Side-chain replacements in a nanobody designed against RelE

The target is the archaeal addiction module toxin RelE: MVEIKSIVTTDSFRADVKKIRDKSLKERLQKQIEKVAENPNFGRPLRYDLRGEWSVRVKPYRLIYKVEGDKLILLRFEHRKEAYEG

The starting binder is this nanobody, numbered sequentially along its chain: EVQLVESGGGLVQPGGSLRLSCAASGFDMFLYEMSWVRQAPGKGLEWVATIHILLGRTDYVDSVKGRFTISRDNAKKSLYLQMNSLRAEDTAVYYCAAAPLTYPPPRLYFDYRGQGTLVTVSS

A model of the two together, with the target as the first chain:
Amino acid sequence: MVEIKSIVTTDSFRADVKKIRDKSLKERLQKQIEKVAENPNFGRPLRYDLRGEWSVRVKPYRLIYKVEGDKLILLRFEHRKEAYEG
Amino acid sequence: EVQLVESGGGLVQPGGSLRLSCAASGFDMFLYEMSWVRQAPGKGLEWVATIHILLGRTDYVDSVKGRFTISRDNAKKSLYLQMNSLRAEDTAVYYCAAAPLTYPPPRLYFDYRGQGTLVTVSS
Repeated sequence: MVEIKSIVTTDSFRADVKKIRDKSLKERLQKQIEKVAENPNFGRPLRYDLRGEWSVRVKPYRLIYKVEGDKLILLRFEHRKEAYEG
Repeated sequence: EVQLVESGGGLVQPGGSLRLSCAASGFDMFLYEMSWVRQAPGKGLEWVATIHILLGRTDYVDSVKGRFTISRDNAKKSLYLQMNSLRAEDTAVYYCAAAPLTYPPPRLYFDYRGQGTLVTVSS
């Protein structure tokens, strides 16, 4: 198992997080990222996903991420209803 | 508004200790690597220490290893530098600085830097 040695963010993810004013939600997001970094299989593969994207809940949102080598890539942080079909 | 406010500098004798604090507000610190950098009189900026907020990993310039400890308190949105066994060469203005976790990394690469706090090590 490759240890995650770096975490990077996309412009989309940073924009998503900037919209959030709820301090508790951001704190829960941070904790979930830490858990994913320790064990990337903690989340679930996106349904029907051929691009290697995974998700983990931070209710009512979800964090979308992928792993490339030892790098954890944070892709999006989106409301769950808005993210189905996407 | 983004703010990084350093405090805790002062005059200390060689062999003494100081603890620097940096209060961060107006941005999501967990999306950053946070660093202490310093500038001695008449010299350029020197990197001192870095902490990856999410991973907790630290790194230090060789000249301070074993003497300085970087840490953070995520709940208080604060960054600290514990400086022990201080030497005259540690005299500098110390700045807290933030670099984003982007890909590719920024080339010159603090999005934010504070005003600095002066540390003078002299007998």

All structures and outcomes here are computed, so each verdict rests on a prediction and not on an assay.

What happens when the binder takes Phe30Pro and Tyr103Trp together? Phe30, in CDR1, lies against the target's helical residues Leu29, Gln30 and Ile33, while Tyr103, in CDR3, meets target Val8 and Lys71. Predicted affinity falls sharply, and the variant cannot be placed reliably on the target. Proline removes an aromatic ring and restricts the backbone, while tryptophan adds bulk, so either could be responsible. The starting design remains the parent sequence.

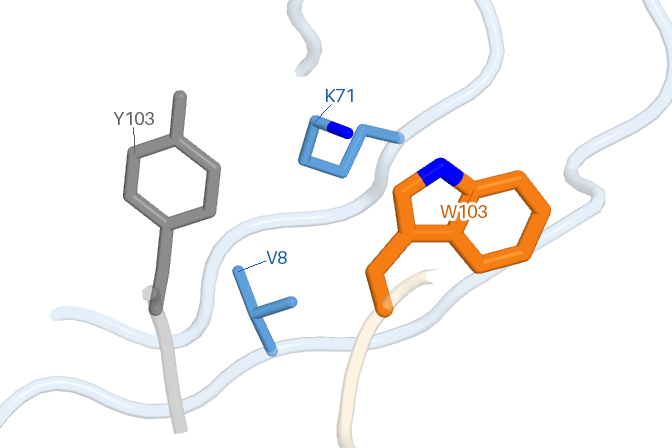
Tyr103Trp is laid onto the earlier pose beside target Val8 and Lys71, with the old side chain gray, the new one orange and target residues blue. Each close-up shows one of several predicted models, with close polar atoms joined by dashes; the text goes by what most predictions agree on, which may be fewer bonds.

How does the binder respond to Asp28Val with Leu101His? Asp28 in CDR1 forms a salt bridge with target Lys26, and Leu101 in CDR3 hydrogen-bonds through its backbone to target Thr9. The variant ranks about the same and is not kept. Val28 trades the salt bridge for packing against target Val17 and Lys26. His101 retains the hydrogen bonds, which need no particular side chain, and added contacts with target Ile7, Thr9 and Arg14 may offset the lost charge pair.

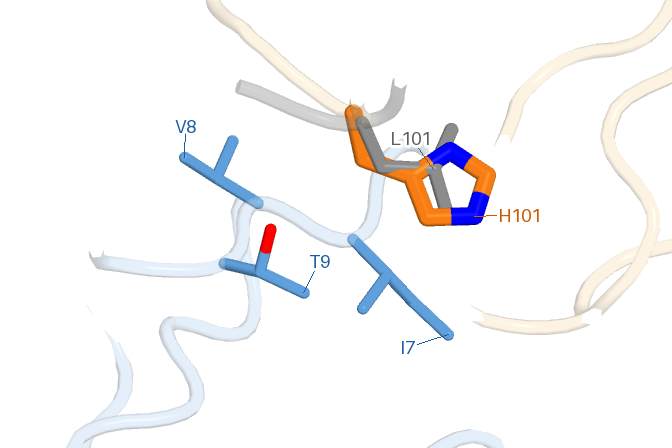
Leu101His is shown with target Ile7, Val8 and Thr9.

What does Tyr103Asp do where the binder's tyrosine rests on the target's strand residues Val8 and Lys71? Predicted affinity rises, and this variant becomes the parent sequence. Aspartate still touches both residues and adds a salt bridge with Lys71. A negative charge probably complements that lysine better than a neutral ring does.

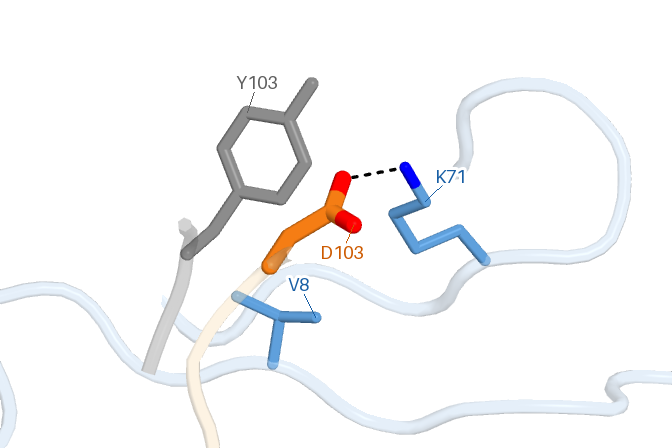
Tyr103Asp is shown with target Val8 and Lys71.

What follows from Leu55His in CDR2, where the leucine lies against target Ser6 and Ile7? The modelled interface deteriorates, so leucine stays. His55 makes no lasting contact, and its neighbours rearrange: binder His52 loses target Ile7 and binder Leu54 loses target Ile33, although other contacts appear. A polar ring seems less suited than leucine to covering this stretch of strand.

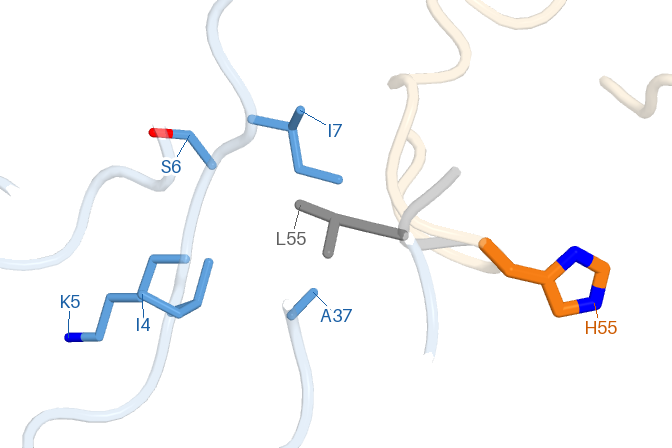
Leu55His is shown with target Ile4, Lys5, Ser6, Ile7 and Ala37.

Do Met29Glu in CDR1 and Pro100Ala in CDR3 matter, when neither original residue holds a steady contact with the target? The variant is expected to be a stronger binder, and both replacements enter the parent sequence. Glu29 still has no regular partner, but Ala100 meets target Arg14. Binder Leu31 also gains target Thr9 and Arg14, and binder Asp28 reaches target Val17. The loops may settle more closely against the helix, though this variant cannot separate the two replacements.

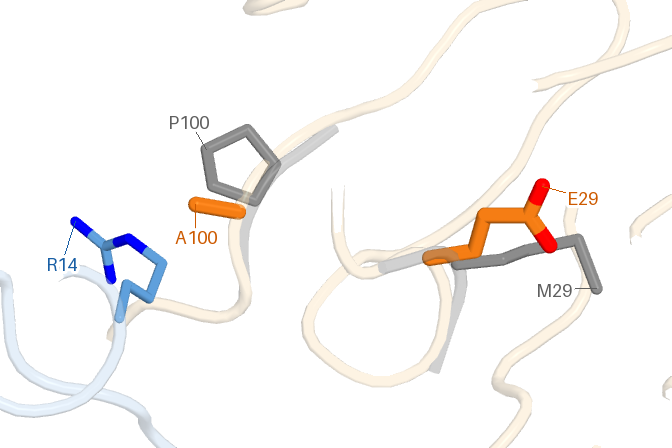
Pro100Ala and Met29Glu are shown with target Arg14.

How does His52Phe fare in CDR2, where the histidine touches target Ile7? Predicted affinity is essentially unchanged, and the parent sequence keeps histidine. The phenylalanine has no persistent contact with the target, which suggests that this particular contact with Ile7 contributes little.

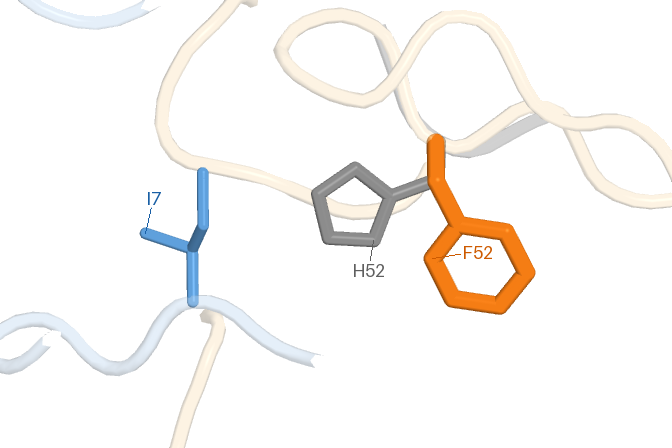
His52Phe is shown with target Ile7.

What if the binder receives Phe30Arg and Leu101Arg? Phe30 sits against target Leu29 and Gln30, while Leu101 touches target Ile7 and bonds through its backbone to target Thr9. The variant ranks far worse and is dropped. No dependable binding arrangement emerges, so its contacts cannot be read. Long, charged side chains plausibly fit poorly on these largely nonpolar patches, but the share of each replacement is unknown.

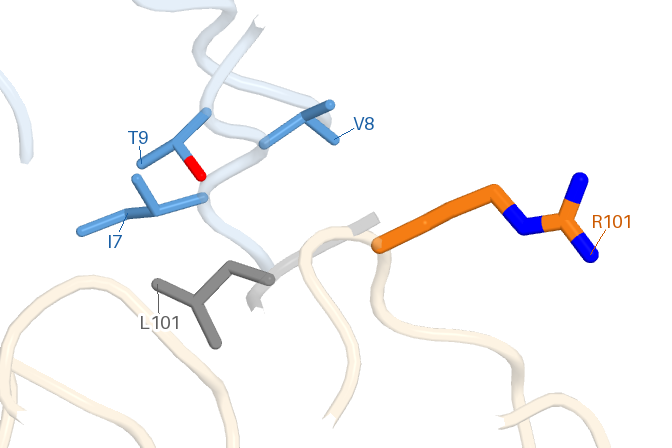
Leu101Arg is shown with target Ile7, Val8 and Thr9.

What is the effect of Arg107Pro, at a CDR3 position with no steady partner on the target? It is predicted to be harmless, but brings no gain and is not adopted. Proline likewise stays out of contact. Elsewhere, binder Arg57 gains a hydrogen bond to the backbone of target Ile4 and leans on target Lys5, apparently with little net effect.

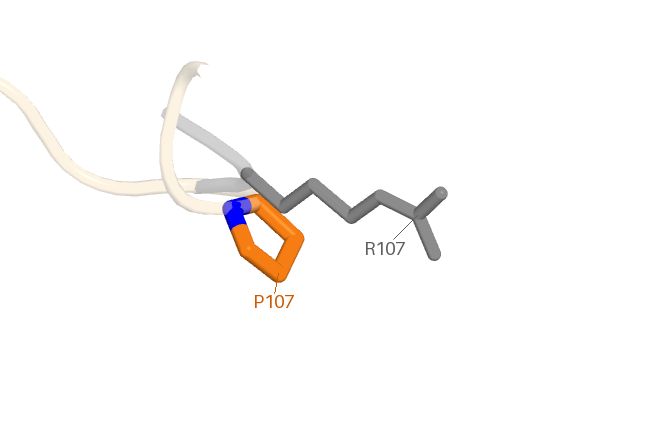
Arg107Pro is shown with no target residue close enough to draw.

How does Phe30Leu alter the binder's fit against target Leu29 and Gln30? Predicted affinity falls steeply, and phenylalanine stays. Leu30 touches both residues and also target Val17 and Lys26. However, binder Leu31, His52 and Ala100 lose their contacts with target Thr9, Ile7 and Arg14, respectively. The broad, nonpolar ring may seat the whole binder in a way that leucine cannot, even when leucine reaches more neighbours.

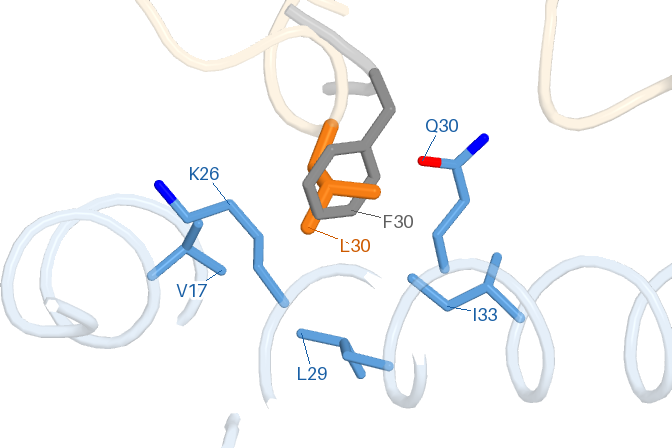
Phe30Leu is shown with target Val17, Lys26, Leu29, Gln30 and Ile33.

What comes of pairing Leu31Val with Ile53Val? Leu31 in CDR1 nestles among target Thr9, Phe13, Arg14 and Val17, whereas Ile53 in CDR2 only grazes target Gln30 and Glu34. The variant is expected to be a much weaker binder and is set aside. Val31 retains Thr9 and Phe13 but loses Arg14 and Val17, and Val53 remains peripheral. Shorter reach at position 31 is the likelier cause, although the pair alone cannot establish that.

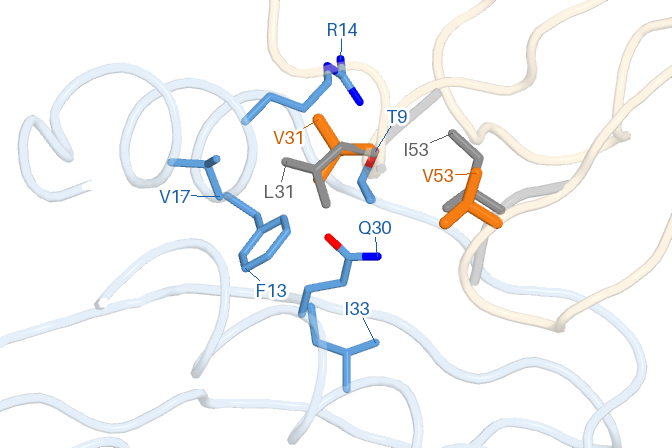
Leu31Val and Ile53Val are shown with target Thr9, Phe13, Arg14, Val17, Gln30 and Ile33.

What about Leu31Ile and Ile53Gln, replacing the same binder leucine beside target Phe13 and the same isoleucine near target Gln30 and Glu34? This variant ranks worse than the parent sequence and is not kept. Ile31 holds target Phe13, Arg14 and Val17 but loses Thr9, Gln53 makes only glancing contact, and binder Asp28 stops packing against target Lys26. Branching next to the backbone may fit position 31 poorly, though the glutamine could also contribute.

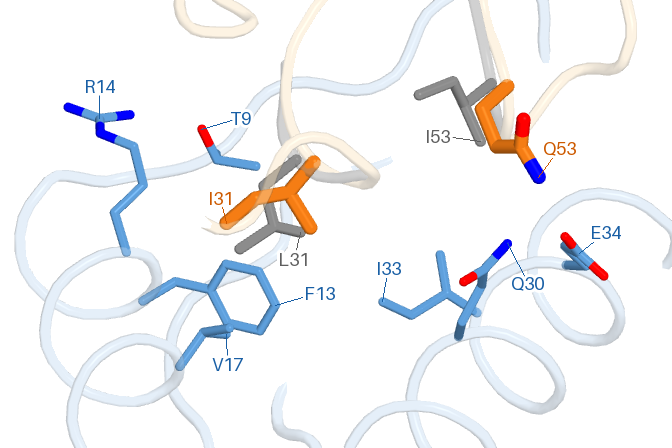
Leu31Ile and Ile53Gln are shown with target residues including Thr9, Phe13, Arg14, Val17, Gln30 and Glu34.

Does Pro104Asn make a difference in CDR3, where the proline has no lasting contact with the target? The replacement is predicted to be helpful and joins the parent sequence. Asparagine makes no steady contact either, so the contacts do not explain the gain. One possibility is that a freer backbone helps the loop position the neighbouring Asp103.

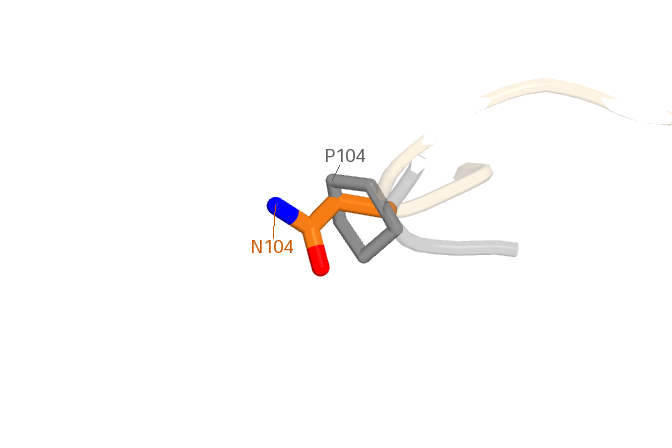
Pro104Asn is shown with no target residue near enough to include.

And what of Pro105Thr, at the next binder position, which also lacks a regular target partner? The ranking hardly moves, so Pro105 stays. Threonine does not engage the target either. Removing a proline from this loop therefore appears to bring no general benefit.

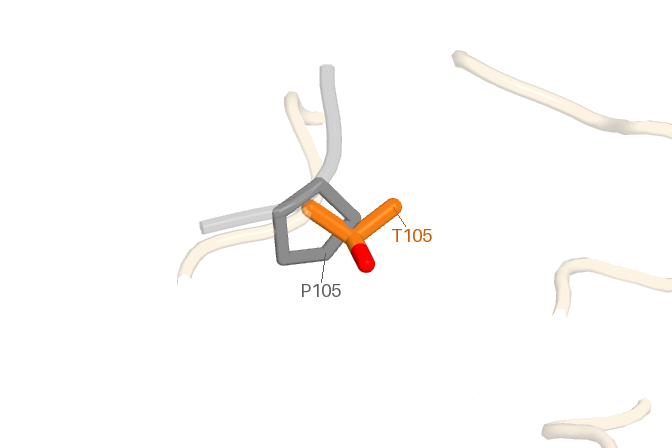
Pro105Thr is shown without target residues, as none lies close enough.

What does Leu31Phe do at the binder's contact with target Thr9, Phe13, Arg14 and Val17? The modelled interface deteriorates greatly, and leucine is retained. The ring keeps Phe13 and Val17 and reaches target Leu29, but gives up Thr9 and Arg14. Binder Asp28, Tyr32 and His52 also lose contacts. The site seems to select for shape as well as hydrophobicity, with the larger ring displacing its neighbours.

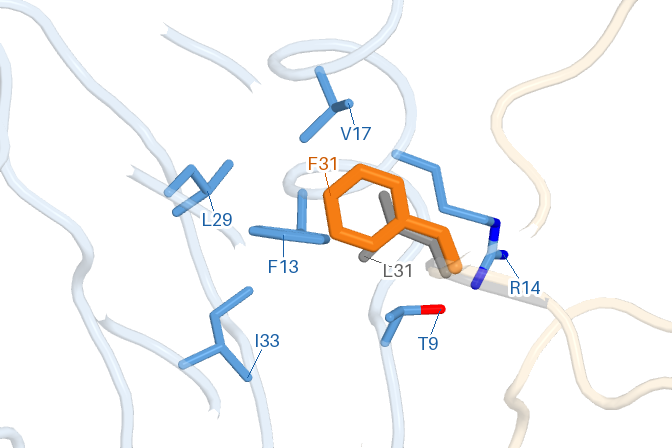
Leu31Phe is shown with target Thr9, Phe13, Arg14, Val17, Leu29 and Ile33.

How does the binder fare with Phe30His, which changes the ring lying on target Leu29 and Gln30? The replacement is predicted to be very harmful and is discarded. The variant has no trustworthy placement on the target. Histidine is aromatic but smaller and more polar, so this result and Phe30Leu together suggest that the site needs both the shape and the nonpolar surface of phenylalanine.

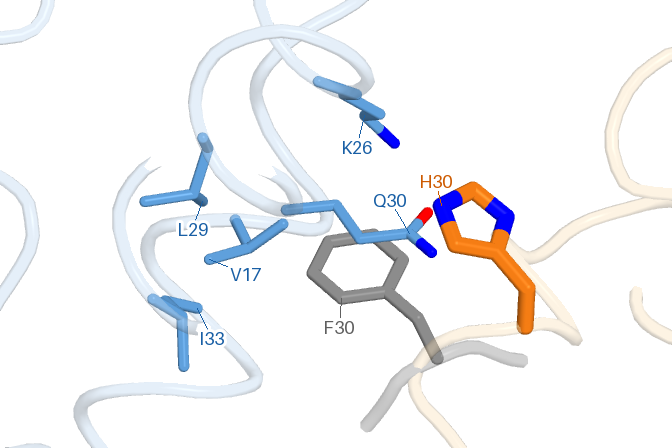
Phe30His is laid onto the earlier pose beside target Val17, Lys26, Leu29, Gln30 and Ile33.

What results from Arg57Lys combined with Ala100Pro? Arg57 in CDR2 hydrogen-bonds to the backbone of target Lys5, and binder Ala100 rests against target Arg14. Predicted affinity falls, leaving the parent sequence as it is. Lys57 keeps the hydrogen bond, Pro100 still meets Arg14, and binder Leu101 gains packing against target Thr9, so the contacts offer no clear explanation. The restored proline may constrain CDR3 unfavorably, but its effect is not isolated here.

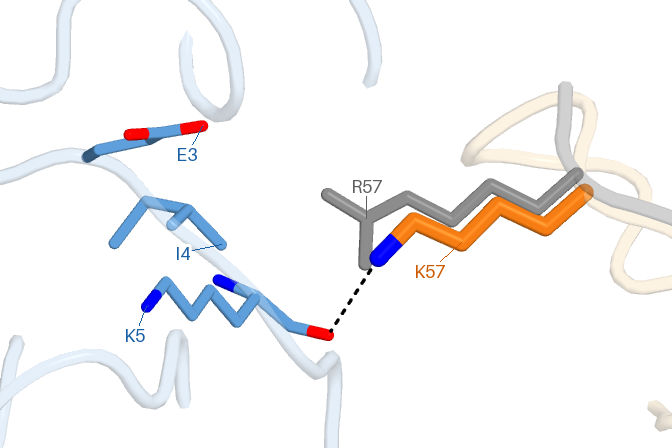
Arg57Lys, from the variant with Ala100Pro, is shown with target Glu3, Ile4 and Lys5.

What if Arg57Lys comes with Glu29Ser instead? Binder Glu29 has no stable target contact, while Arg57 bonds to the backbone of target Lys5. Predicted affinity holds level, and neither replacement is carried forward. Ser29 stays out of contact, and Lys57 now only brushes Lys5. Both positions appear tolerant, which points indirectly to position 100 as the source of the preceding loss and of the earlier gain with Met29Glu and Pro100Ala.

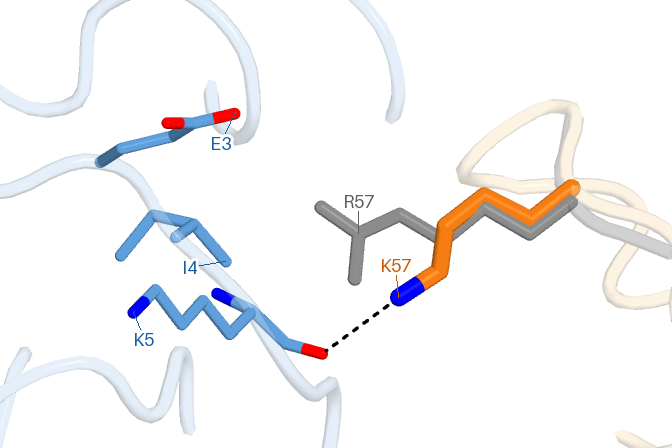
Arg57Lys, from the variant with Glu29Ser, is shown with target Glu3, Ile4 and Lys5.

What does Leu31Val do alone, where the binder's leucine fits among target Thr9, Phe13, Arg14 and Val17? The variant ranks far worse and is not adopted. Valine merely skims those residues, and binder Tyr32 loses Arg14. New contacts from binder Phe30 and Leu54 do not compensate. This replacement thus produces a large predicted loss without Ile53Val, probably because valine is too short to fill the site.

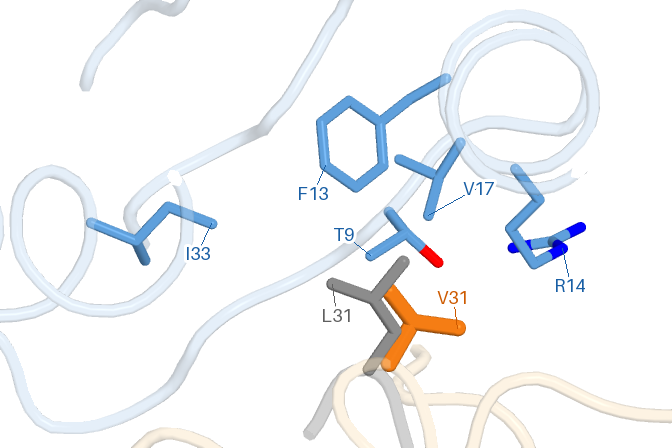
Leu31Val is shown with target Thr9, Phe13, Arg14, Val17 and Ile33.

The best design carries Met29Glu, Pro100Ala, Tyr103Asp and Pro104Asn. It ranks far better than the starting nanobody, and its interface is predicted with confidence.

Its sequence is: EVQLVESGGGLVQPGGSLRLSCAASGFDEFLYEMSWVRQAPGKGLEWVATIHILLGRTDYVDSVKGRFTISRDNAKKSLYLQMNSLRAEDTAVYYCAAAALTDNPPRLYFDYRGQGTLVTVSS

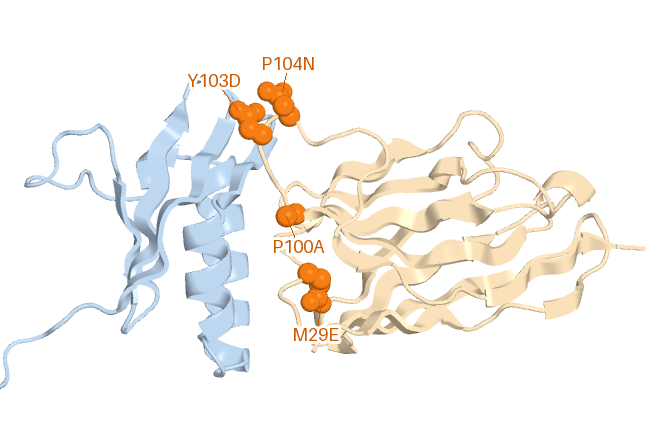
The whole final complex is shown with the target pale blue, the binder pale orange and the side chains that differ from the start as orange spheres.

Against this target, the predictions favor a closely fitted hydrophobic pair in CDR1: phenylalanine at binder position 30, on target Leu29 and Gln30, and leucine at 31, among target Thr9, Phe13, Arg14 and Val17. Along the target's strands, they favor binder Leu55 over Ser6 and Ile7, and an aspartate at binder position 103 to pair with Lys71. The best design also retains the backbone hydrogen bonding between binder position 101 and target Thr9. In CDR3, asparagine is preferred to proline at 104 and, less directly, alanine to proline at 100. Binder positions 29, 52, 57, 105 and 107 appear to tolerate the replacements tried.

The changes to avoid, on these predictions, are smaller or more polar side chains at binder position 30, shorter, beta-branched or aromatic ones at 31, and histidine at 55. New contacts alone are a poor guide, since several variants gain some while their predicted affinity falls.